Side-chain recognition between a minibinder and a Bradyrhizobium acetyltransferase

The target, an acetyltransferase from Bradyrhizobium, had this sequence: MVTTREVSLDDAGTVTKMVAALLAELRAGHTQPVLDEQLVADLLAMNERVSGFLAFSEECPVGIIMLSESAALFARGTYGIITELYVVPDQRSSGVAMRLIRAAVGLGTTKGWGQLEVGAPNQPMWSRSPNSALYLKAGFAEIGPRLKLPLHDLASRRAQACPPAPSQLDPRRRRAHRGSVPNSSAAKFA

The starting design was a minibinder of 66 residues: MLTEMTSEEVAKYLKENNYTKEPFPDATEDYVAFLYRNKDAPDGSYVLIMIVFDDDGVMTPYLAKL

A model of the two together, with the target as the first chain:
């Protein structure tokens, strides 16, 4: 039997583990930044902006949904964004993801959200993805592509001029390469 | 006693009556539930918001005063 409950600050360790597993699957074969549990706790402490649910099978965590609240004129108020959705491989196709989505819908109803959004993959992958079938079954409709501008890369190009070590000549400042990959609103379900 | 509500009525009711969300242990099978307490009320002044989903995924909110 699968149950769900809201994420609390005491869940920072479990949230870190589940989200790290999601990120590892999304970036297989690439360098993975370490997900800092303190960062997770800091975000969970933003109780009005960050929410989530854990799903359990026989007291074992098997899935997570993370949510962010936003406000916009086009939404006529506040609305929710699914930032992460993950189900452990052994529990996929067993209805866990739909239960988590329903928990998110319920929360949004109590908070007066006008809508719930999630980022989708690019169009060719979207139509064949198991995640697309799940979201469409839950009632989501496509609203268009999402675009990302990584601001840290822009700031790093300007601010990457580091002082040299004391024993070095003062080198001309140069554009620095950033090796990190931008974070995104991600969901993994199969 | 369960009182059926619309989604708009739920959010308005909770805001206008000064309710805050409390931790709630579990939701099961066919519903999601949220526990609320009036900020200034003594113990036992709780309401439960239950959101029931039918087989087609249509949801119906309910208010239960505890």
């Amino acid at each position: 039997m699968v149950t769900t409950r809201e994420v609390s600050l005491d869940d920072a360790g479990t949230v870190t583990k589940m989200v790290a597993a999601l990120l590892a699957e999304l970036r297989a074969g690439h360098t993975q930044p370490v997900l800092d549990e303190q960062l997770v706790a800091d975000l969970l402490a933003m109780n009005e902006r960050v929410s989530g649910f854990l799903a359990f099978s026989e007291e074992c965590p098997v899935g997570i949904i993370m949510l962010s609240e936003s406000a916009a004129l086009f939404a006529r108020g506040t609305y929710g964004i699914i930032t992460e959705l993950y189900v452990v491989p052994d529990q996929r196709s067993s209805g866990v993801a739909m239960r988590l989505i329903r928990a998110a819908v319920g929360l949004g109803t109590t908070k007066g959200w006008g809508q719930l959004e999630v980022g989708a993959p690019n169009q060719p992958m979207w139509s064949r993805s198991p995640n697309s079938a799940l979201y469409l079954k839950a009632g989501f409709a496509e609203i268009g592509p999402r675009l990302k501008l990584p601001l840290h890369d822009l700031a790093s190009r300007r601010a990457q001029a580091c002082p040299p070590a004391p024993s070095q000549l003062d080198p001309r400042r140069r554009r620095a390469h950033r090796g990190s990959v931008p974070n995104s609103s991600a969901a993994k379900f199969a | 006693m369960l009182t059926e509500m619309t989604s708009e009525e739920v959010a308005k009711y909770l805001k206008e009556n000064n309710y805050t969300k409390e931790p709630f242990p579990d939701a099961t099978e066919d519903y999601v539930a949220f526990l609320y307490r009036n900020k200034d009320a003594p113990d036992g002044s709780y309401v439960l918001i239950m959101i029931v989903f039918d087989d087609d995924g249509v949801m119906t909110p309910y208010l239960a005063k505890l």

The site lay along a target helix bearing Arg102, Ala103, Val105, Gly106, Leu107, Thr109 and Thr110, and extended to nearby strands bearing Thr4, Arg5, Glu6 and Phe53. The binder met this surface with its sheet and its first helix. Both chains had a phenylalanine at position 53.

All structures and binding effects described here were computed rather than measured. Each mutant was made from, and compared with, the best design up to that point, called the working design.

Predicted binding by the M59L mutant resembled that of the working design. Met59, on the binder's fourth strand, had rested against target Val105 and Thr109, whereas the shorter, branched leucine only grazed them. Close packing here seemed dispensable, at least with a nonpolar side chain. Methionine was retained.

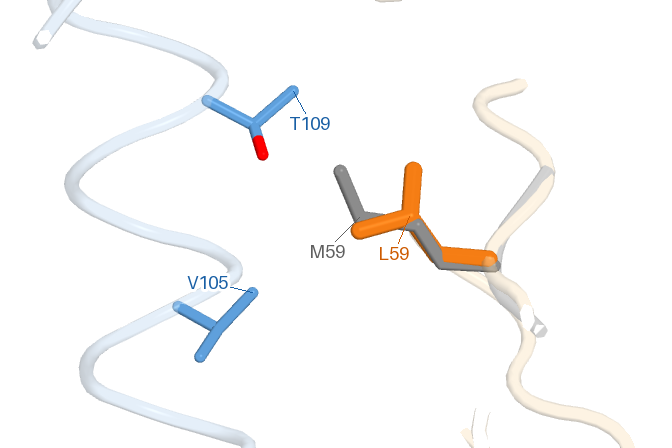
M59L is shown beside target Val105 and Thr109, with the old side chain in gray, the new one in orange and the target's residues in blue. In every panel, a dashed line is a polar contact in that particular model; the text counts only contacts that most of the models share.

Consider next S7P, which did not appreciably change predicted binding. Ser7, in the binder's first helix, only brushed target Thr109, and proline did the same. Proline often disrupts a helix, but this peripheral position apparently accommodated it. The replacement was not carried forward.

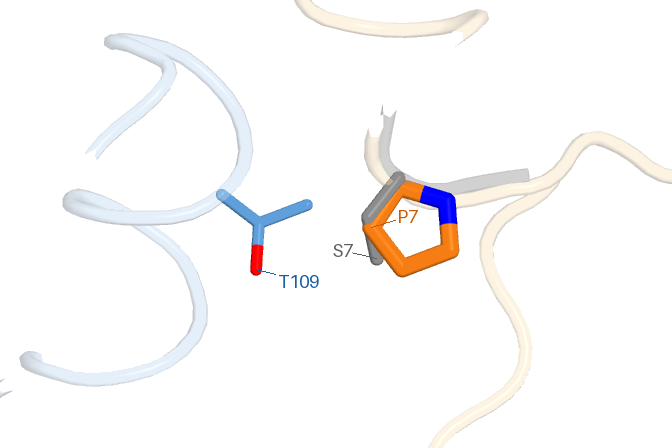
S7P is shown with target Thr109.

M59E, when placed in the working design, shifted predicted binding unfavorably. Glutamate lost the methionine's contact with target Val105 and scarcely reached Thr109. Since leucine had loosened the same packing without penalty, the likelier cause was the charge: a carboxylate is costly to draw out of water beside a nonpolar patch.

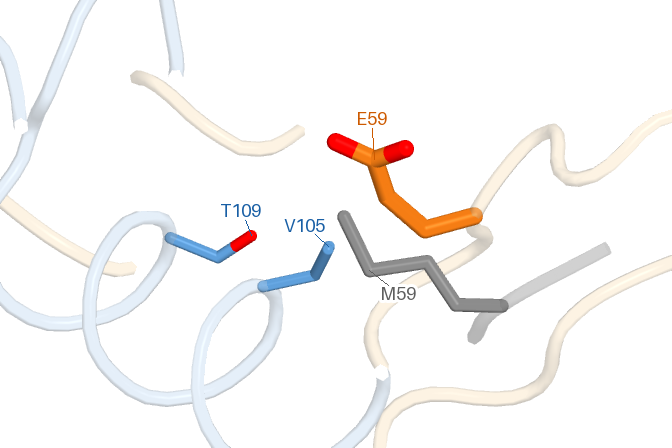
M59E is shown with target Val105 and Thr109.

With I51H built into the binder, the target was predicted to find it a far looser partner. Ile51, on the binder's third strand, had covered target Gly106 and Thr109. The mutant could not be placed reliably on the target, so its contacts were unknown. A glycine leaves a shallow hollow on a helix, which probably suited an aliphatic side chain better than a flat, polar imidazole.

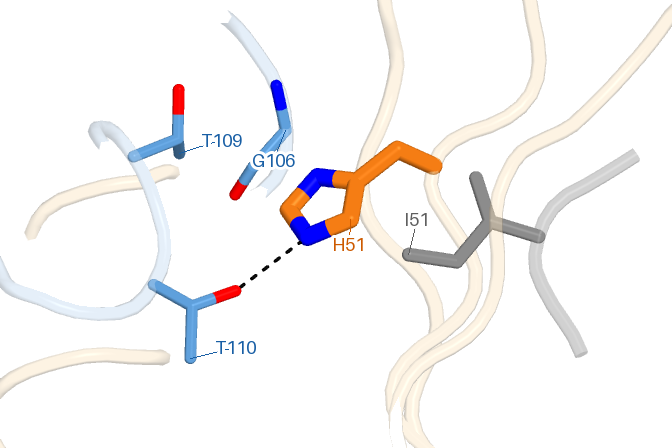
I51H is shown with target Gly106, Thr109 and Thr110.

What P25E produced was weaker predicted binding. Pro25, on the binder's first strand, had made only glancing contact with target Thr4 and Arg5. Glutamate lay against Arg5 and formed a hydrogen bond to the backbone of target Glu6, but this brought it near the negative charge of Glu6 itself. In that arrangement, repulsion may have outweighed the added contacts.

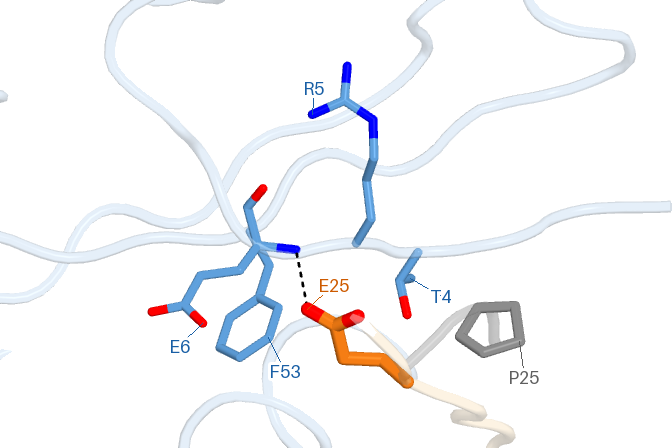
P25E is shown with target Thr4, Arg5, Glu6 and Phe53, the old binder laid onto the new pose.

In summary, V10M was a large setback for predicted binding. Val10, in the binder's first helix, had sat against target Thr110, and with methionine no dependable model of the complex emerged. The longer side chain may have lacked room where the binder's helix met the target.

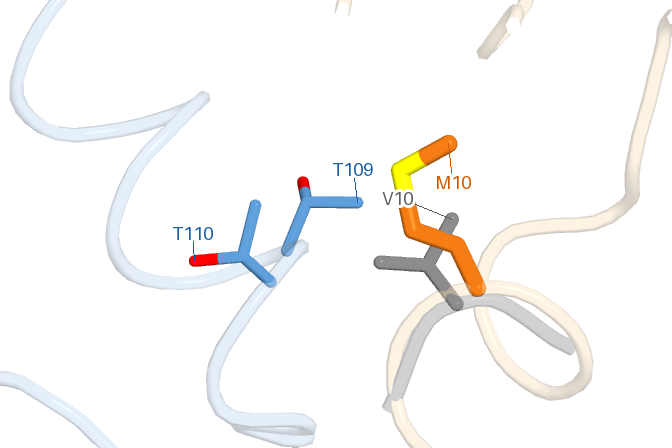
V10M is shown with target Thr109 and Thr110.

Predicted binding by the I51V mutant trailed that of the working design. Valine kept the contact with target Gly106 but lost the one that isoleucine had made with Thr109. Both residues are nonpolar and branched at the beta carbon, so the comparison suggested that the reach of isoleucine's one additional carbon mattered.

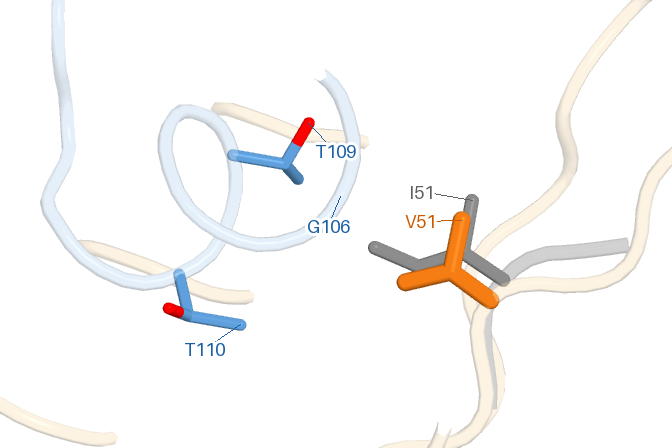
I51V is shown with target Gly106, Thr109 and Thr110.

Consider next V10S, which greatly hurt predicted binding. Valine's packing against target Thr110 gave way to a complex too uncertain to interpret. Serine is smaller and polar, so crowding was an unlikely explanation. Together with the methionine result, this suggested that binder position 10 needed a side chain both compact and nonpolar, whether to meet the target or to seat the binder's own helix.

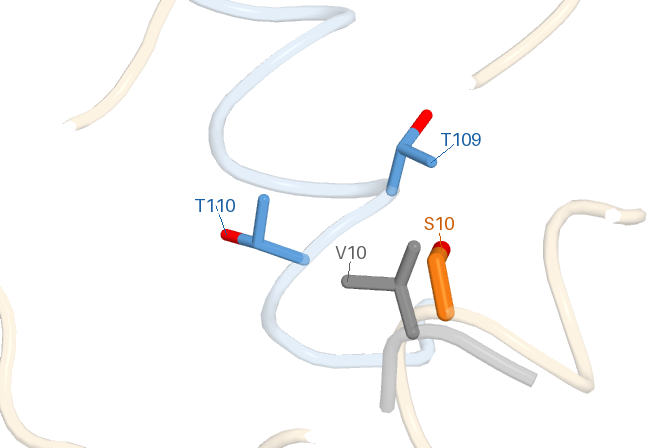
V10S is shown with target Thr109 and Thr110.

A27F/V32R/I51V, when placed in the working design, shifted predicted binding sharply for the worse. Binder Ala27, on the first strand, had lightly touched target Thr3 and Thr4, while binder Val32, on the second, had lain against target Ala103. The mutant had no well-defined bound position. I51V had already been unfavorable alone, and a bulky ring at position 27 or a charge facing Ala103 could have deepened the loss, but their shares could not be separated.

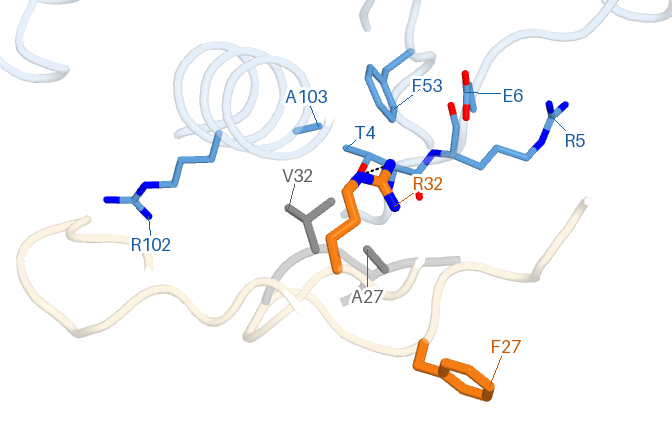
V32R and A27F are shown with target Thr4, Arg5, Glu6, Phe53, Arg102 and Ala103.

With P23T built into the binder, the target was predicted to find it an essentially unchanged partner. Neither proline nor threonine at this first-strand position made a lasting contact with the target. Elsewhere, binder Phe24 gained contact with target Arg5 and binder Glu29 with target Met98, while binder Val32 drew away from target Ala103. These changes apparently balanced, and the starting sequence remained the working design.

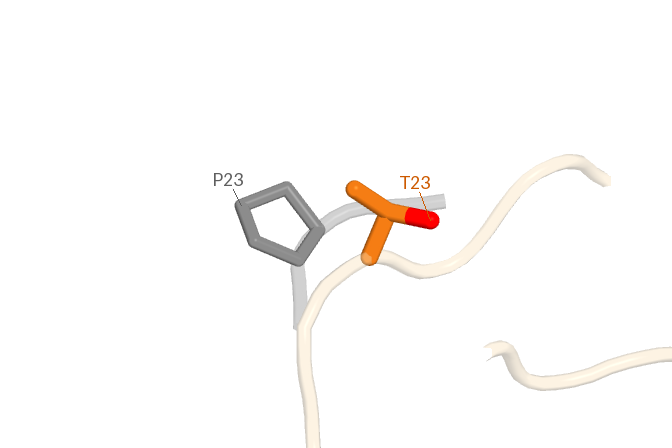
P23T is shown with the old binder laid onto the new pose and no target residue close enough to draw.

What F53M produced was weaker predicted binding. The binder's Phe53, on its third strand, had pressed against target Arg102 and Val105, whereas methionine only skimmed Met98 and Arg102. Binder Met59 traded target Thr109 for Arg102, and binder Val10 picked up Thr109. A broad, rigid ring can cover both a valine and the flank of an arginine, and the flexible methionine probably could not supply the same surface.

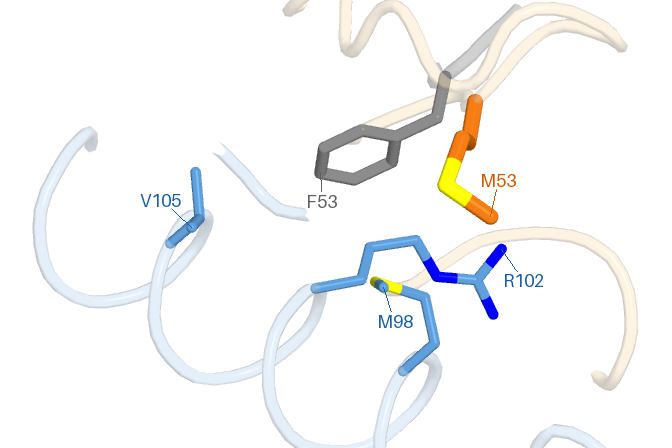
F53M is shown with target Met98, Arg102 and Val105.

In summary, P23S was an improvement in predicted binding, and this mutant became the working design. Serine, like proline, made no persistent contact with the target. Its neighbor Phe24, however, now settled against target Thr4, Arg5 and Phe53, while binder Val32 and Met59 gave up their packing on target Ala103 and Thr109, respectively. The benefit was probably indirect, with a freer backbone presenting the Phe24 ring to the target's strands. Removing proline was not sufficient, since the branched threonine had brought only part of this packing and no net gain.

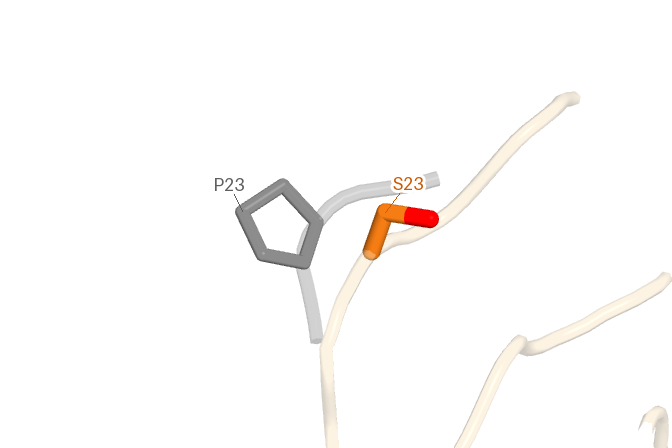
P23S is shown with the old binder laid onto the new pose and no target residue near enough to appear.

Predicted binding by the Y36F mutant surpassed that of the working design, and the replacement was kept alongside P23S. Tyr36, on the binder's second strand, had both leaned on target Thr110 and formed a hydrogen bond to it. Phenylalanine kept the packing without the bond, and binder Val10 gained contact with target Thr109. A hydroxyl at an interface must give up bonds to water, and this one may not have repaid that cost.

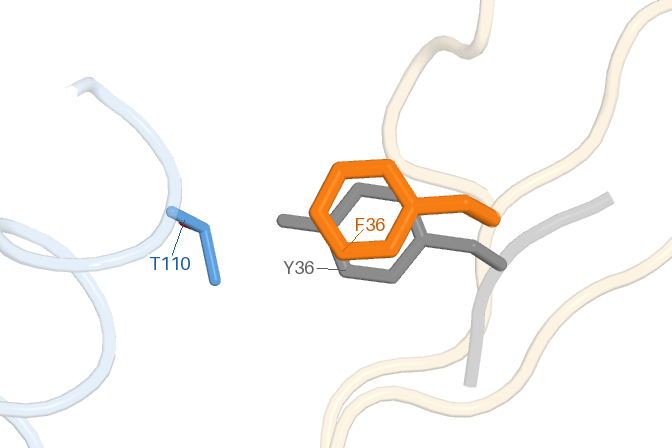
Y36F is shown with target Thr110.

Consider next S7K/F24W/F53I, which hurt predicted binding and was set aside. Binder Lys7 lay against target Thr109, which serine had only brushed. Tryptophan at position 24, however, held none of the phenylalanine's contacts with target Thr4, Arg5, Phe53 and Ala103, and binder Ile53 kept target Arg102 but lost Val105. Binder Glu29 also lost its packing on target Met98 and its backbone hydrogen bond to Arg102, although binder Val32 and Met59 gained contacts with target Ala103 and Arg102, respectively. Loss of the two phenylalanines was a plausible cause, but none of these replacements was tested alone.

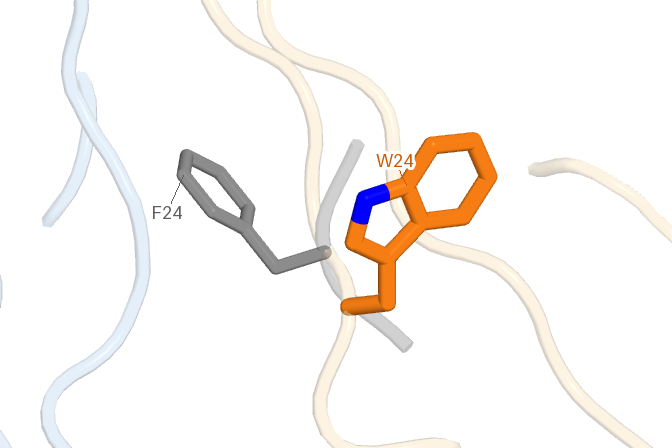
F24W is shown with the old binder laid onto the new pose and no target residue within drawing range.

K21D/V32L/F53A, when placed in the working design, shifted predicted binding very unfavorably. No trustworthy bound arrangement was found, leaving only the old contacts as a guide. Lys21, on the binder's first strand, had formed a salt bridge with target Glu6, which aspartate could not reproduce. Alanine removed the ring that had covered target Arg102 and Val105. Binder Val32 had by then only skirted target Arg102, Ala103 and Gly106. The charge reversal and the missing ring were the likelier causes, although the leucine could have contributed.

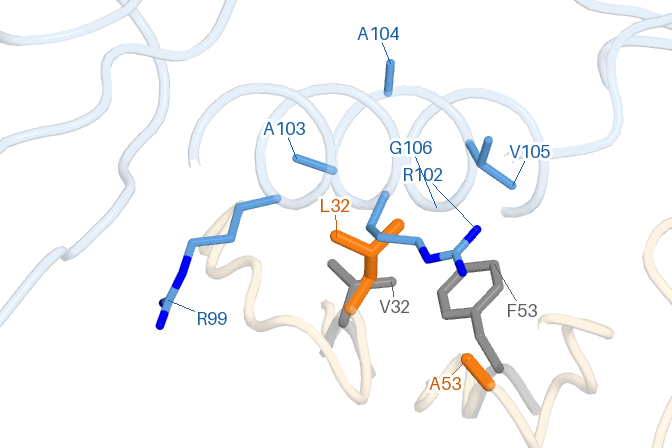
V32L and F53A are shown with target Arg99 and Arg102 through Gly106, the mutant laid onto the earlier design's pose.

With D26W/A27D/F53Q built into the binder, the target was predicted to find it a much looser partner. Binder Asp26 had formed hydrogen bonds with target Thr4, including its backbone. Binder Ala27 had bonded through its own backbone to target Thr4 and Arg99 while nestling against Ala103. The mutant's placement was too uncertain to yield contacts. Bulk at position 26, charge at position 27 and a polar amide in place of the ring over target Arg102 and Val105 could each have played a part.

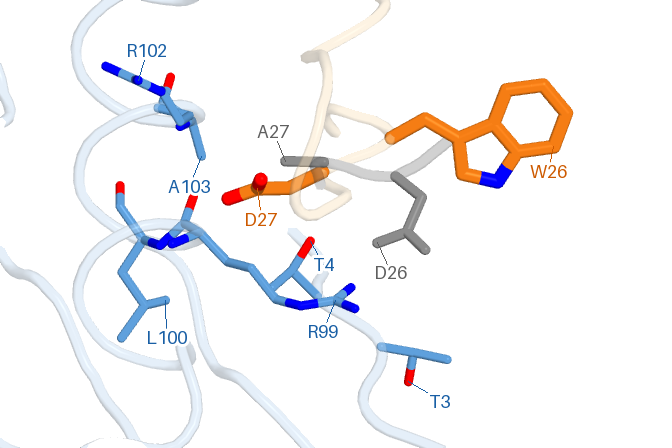
D26W and A27D are shown with target Thr3, Thr4, Arg99, Leu100, Arg102 and Ala103, the mutant laid onto the earlier design's pose.

What P25E/D26E/A33I produced was tighter predicted binding, and all three replacements were kept. Binder Pro25 had grazed target Thr4, whereas Glu25 made no lasting contact. Binder Glu26 lost the aspartate's hydrogen bonds and only brushed Thr4, and position 33, on the second strand, had no steady hold on the target as either alanine or isoleucine. Elsewhere, binder Lys21 gained packing against target Leu107, and binder Met59 regained target Thr109. The contacts of the replaced residues did not explain the gain, and no single replacement could be credited. P25E had been unfavorable alone in the starting design, but here its close approach to target Glu6 was absent, suggesting that its effect depended on the surrounding sequence.

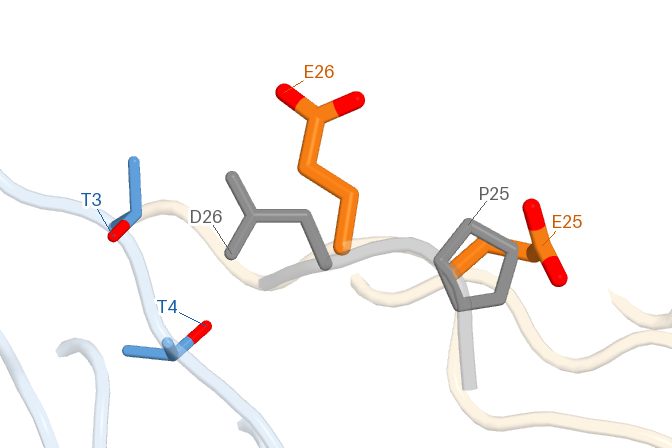
D26E and P25E are shown with target Thr3 and Thr4.

The best design overall thus carried P23S/P25E/D26E/A33I/Y36F. It was predicted to bind far better than the starting design, and its interface was modelled with confidence.

Its sequence was: MLTEMTSEEVAKYLKENNYTKESFEEATEDYVIFLFRNKDAPDGSYVLIMIVFDDDGVMTPYLAKL

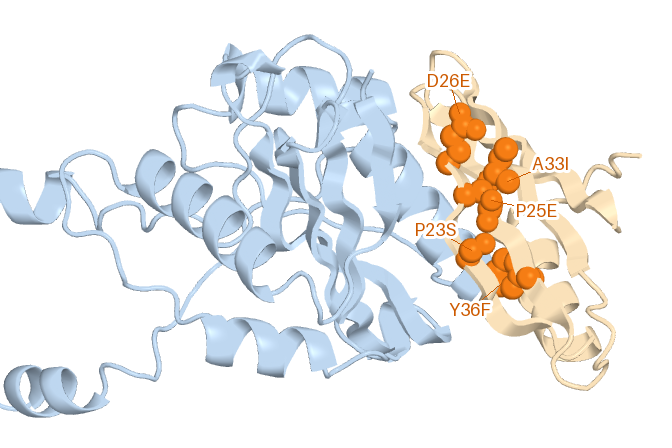
The whole final complex is shown with the target in pale blue, the binder in pale orange and the side chains that differ from the start as orange spheres.

Against this target, the predictions favored a closely fitted nonpolar face over the helix running from Arg102 to Thr110. Binder position 51 called for isoleucine, long enough to span target Gly106 and Thr109, and position 53 for a phenylalanine over target Arg102 and Val105. Target Thr110 was best met by a compact valine at binder position 10 and by phenylalanine rather than tyrosine at 36. Binder Leu14 also touched Thr110, and binder Phe34 spanned target Phe53, Gly106, Leu107 and Thr110, although neither was varied. Binder position 59 accepted methionine or leucine.

Toward the target's strands, the predictions favored serine at binder position 23, apparently because it let Phe24 lie across target Thr4, Arg5 and Phe53. The best design also kept binder Lys21 paired with target Glu6 and a small Ala27 against target Ala103, positions varied only in combination, while the unvaried binder Glu29 reached target Gly95, Met98 and Arg102. The changes to avoid were a longer or polar side chain at binder position 10, a shorter or polar one at 51, loss of the ring at 53, a negative charge at 59, and probably any carboxylate held close to target Glu6.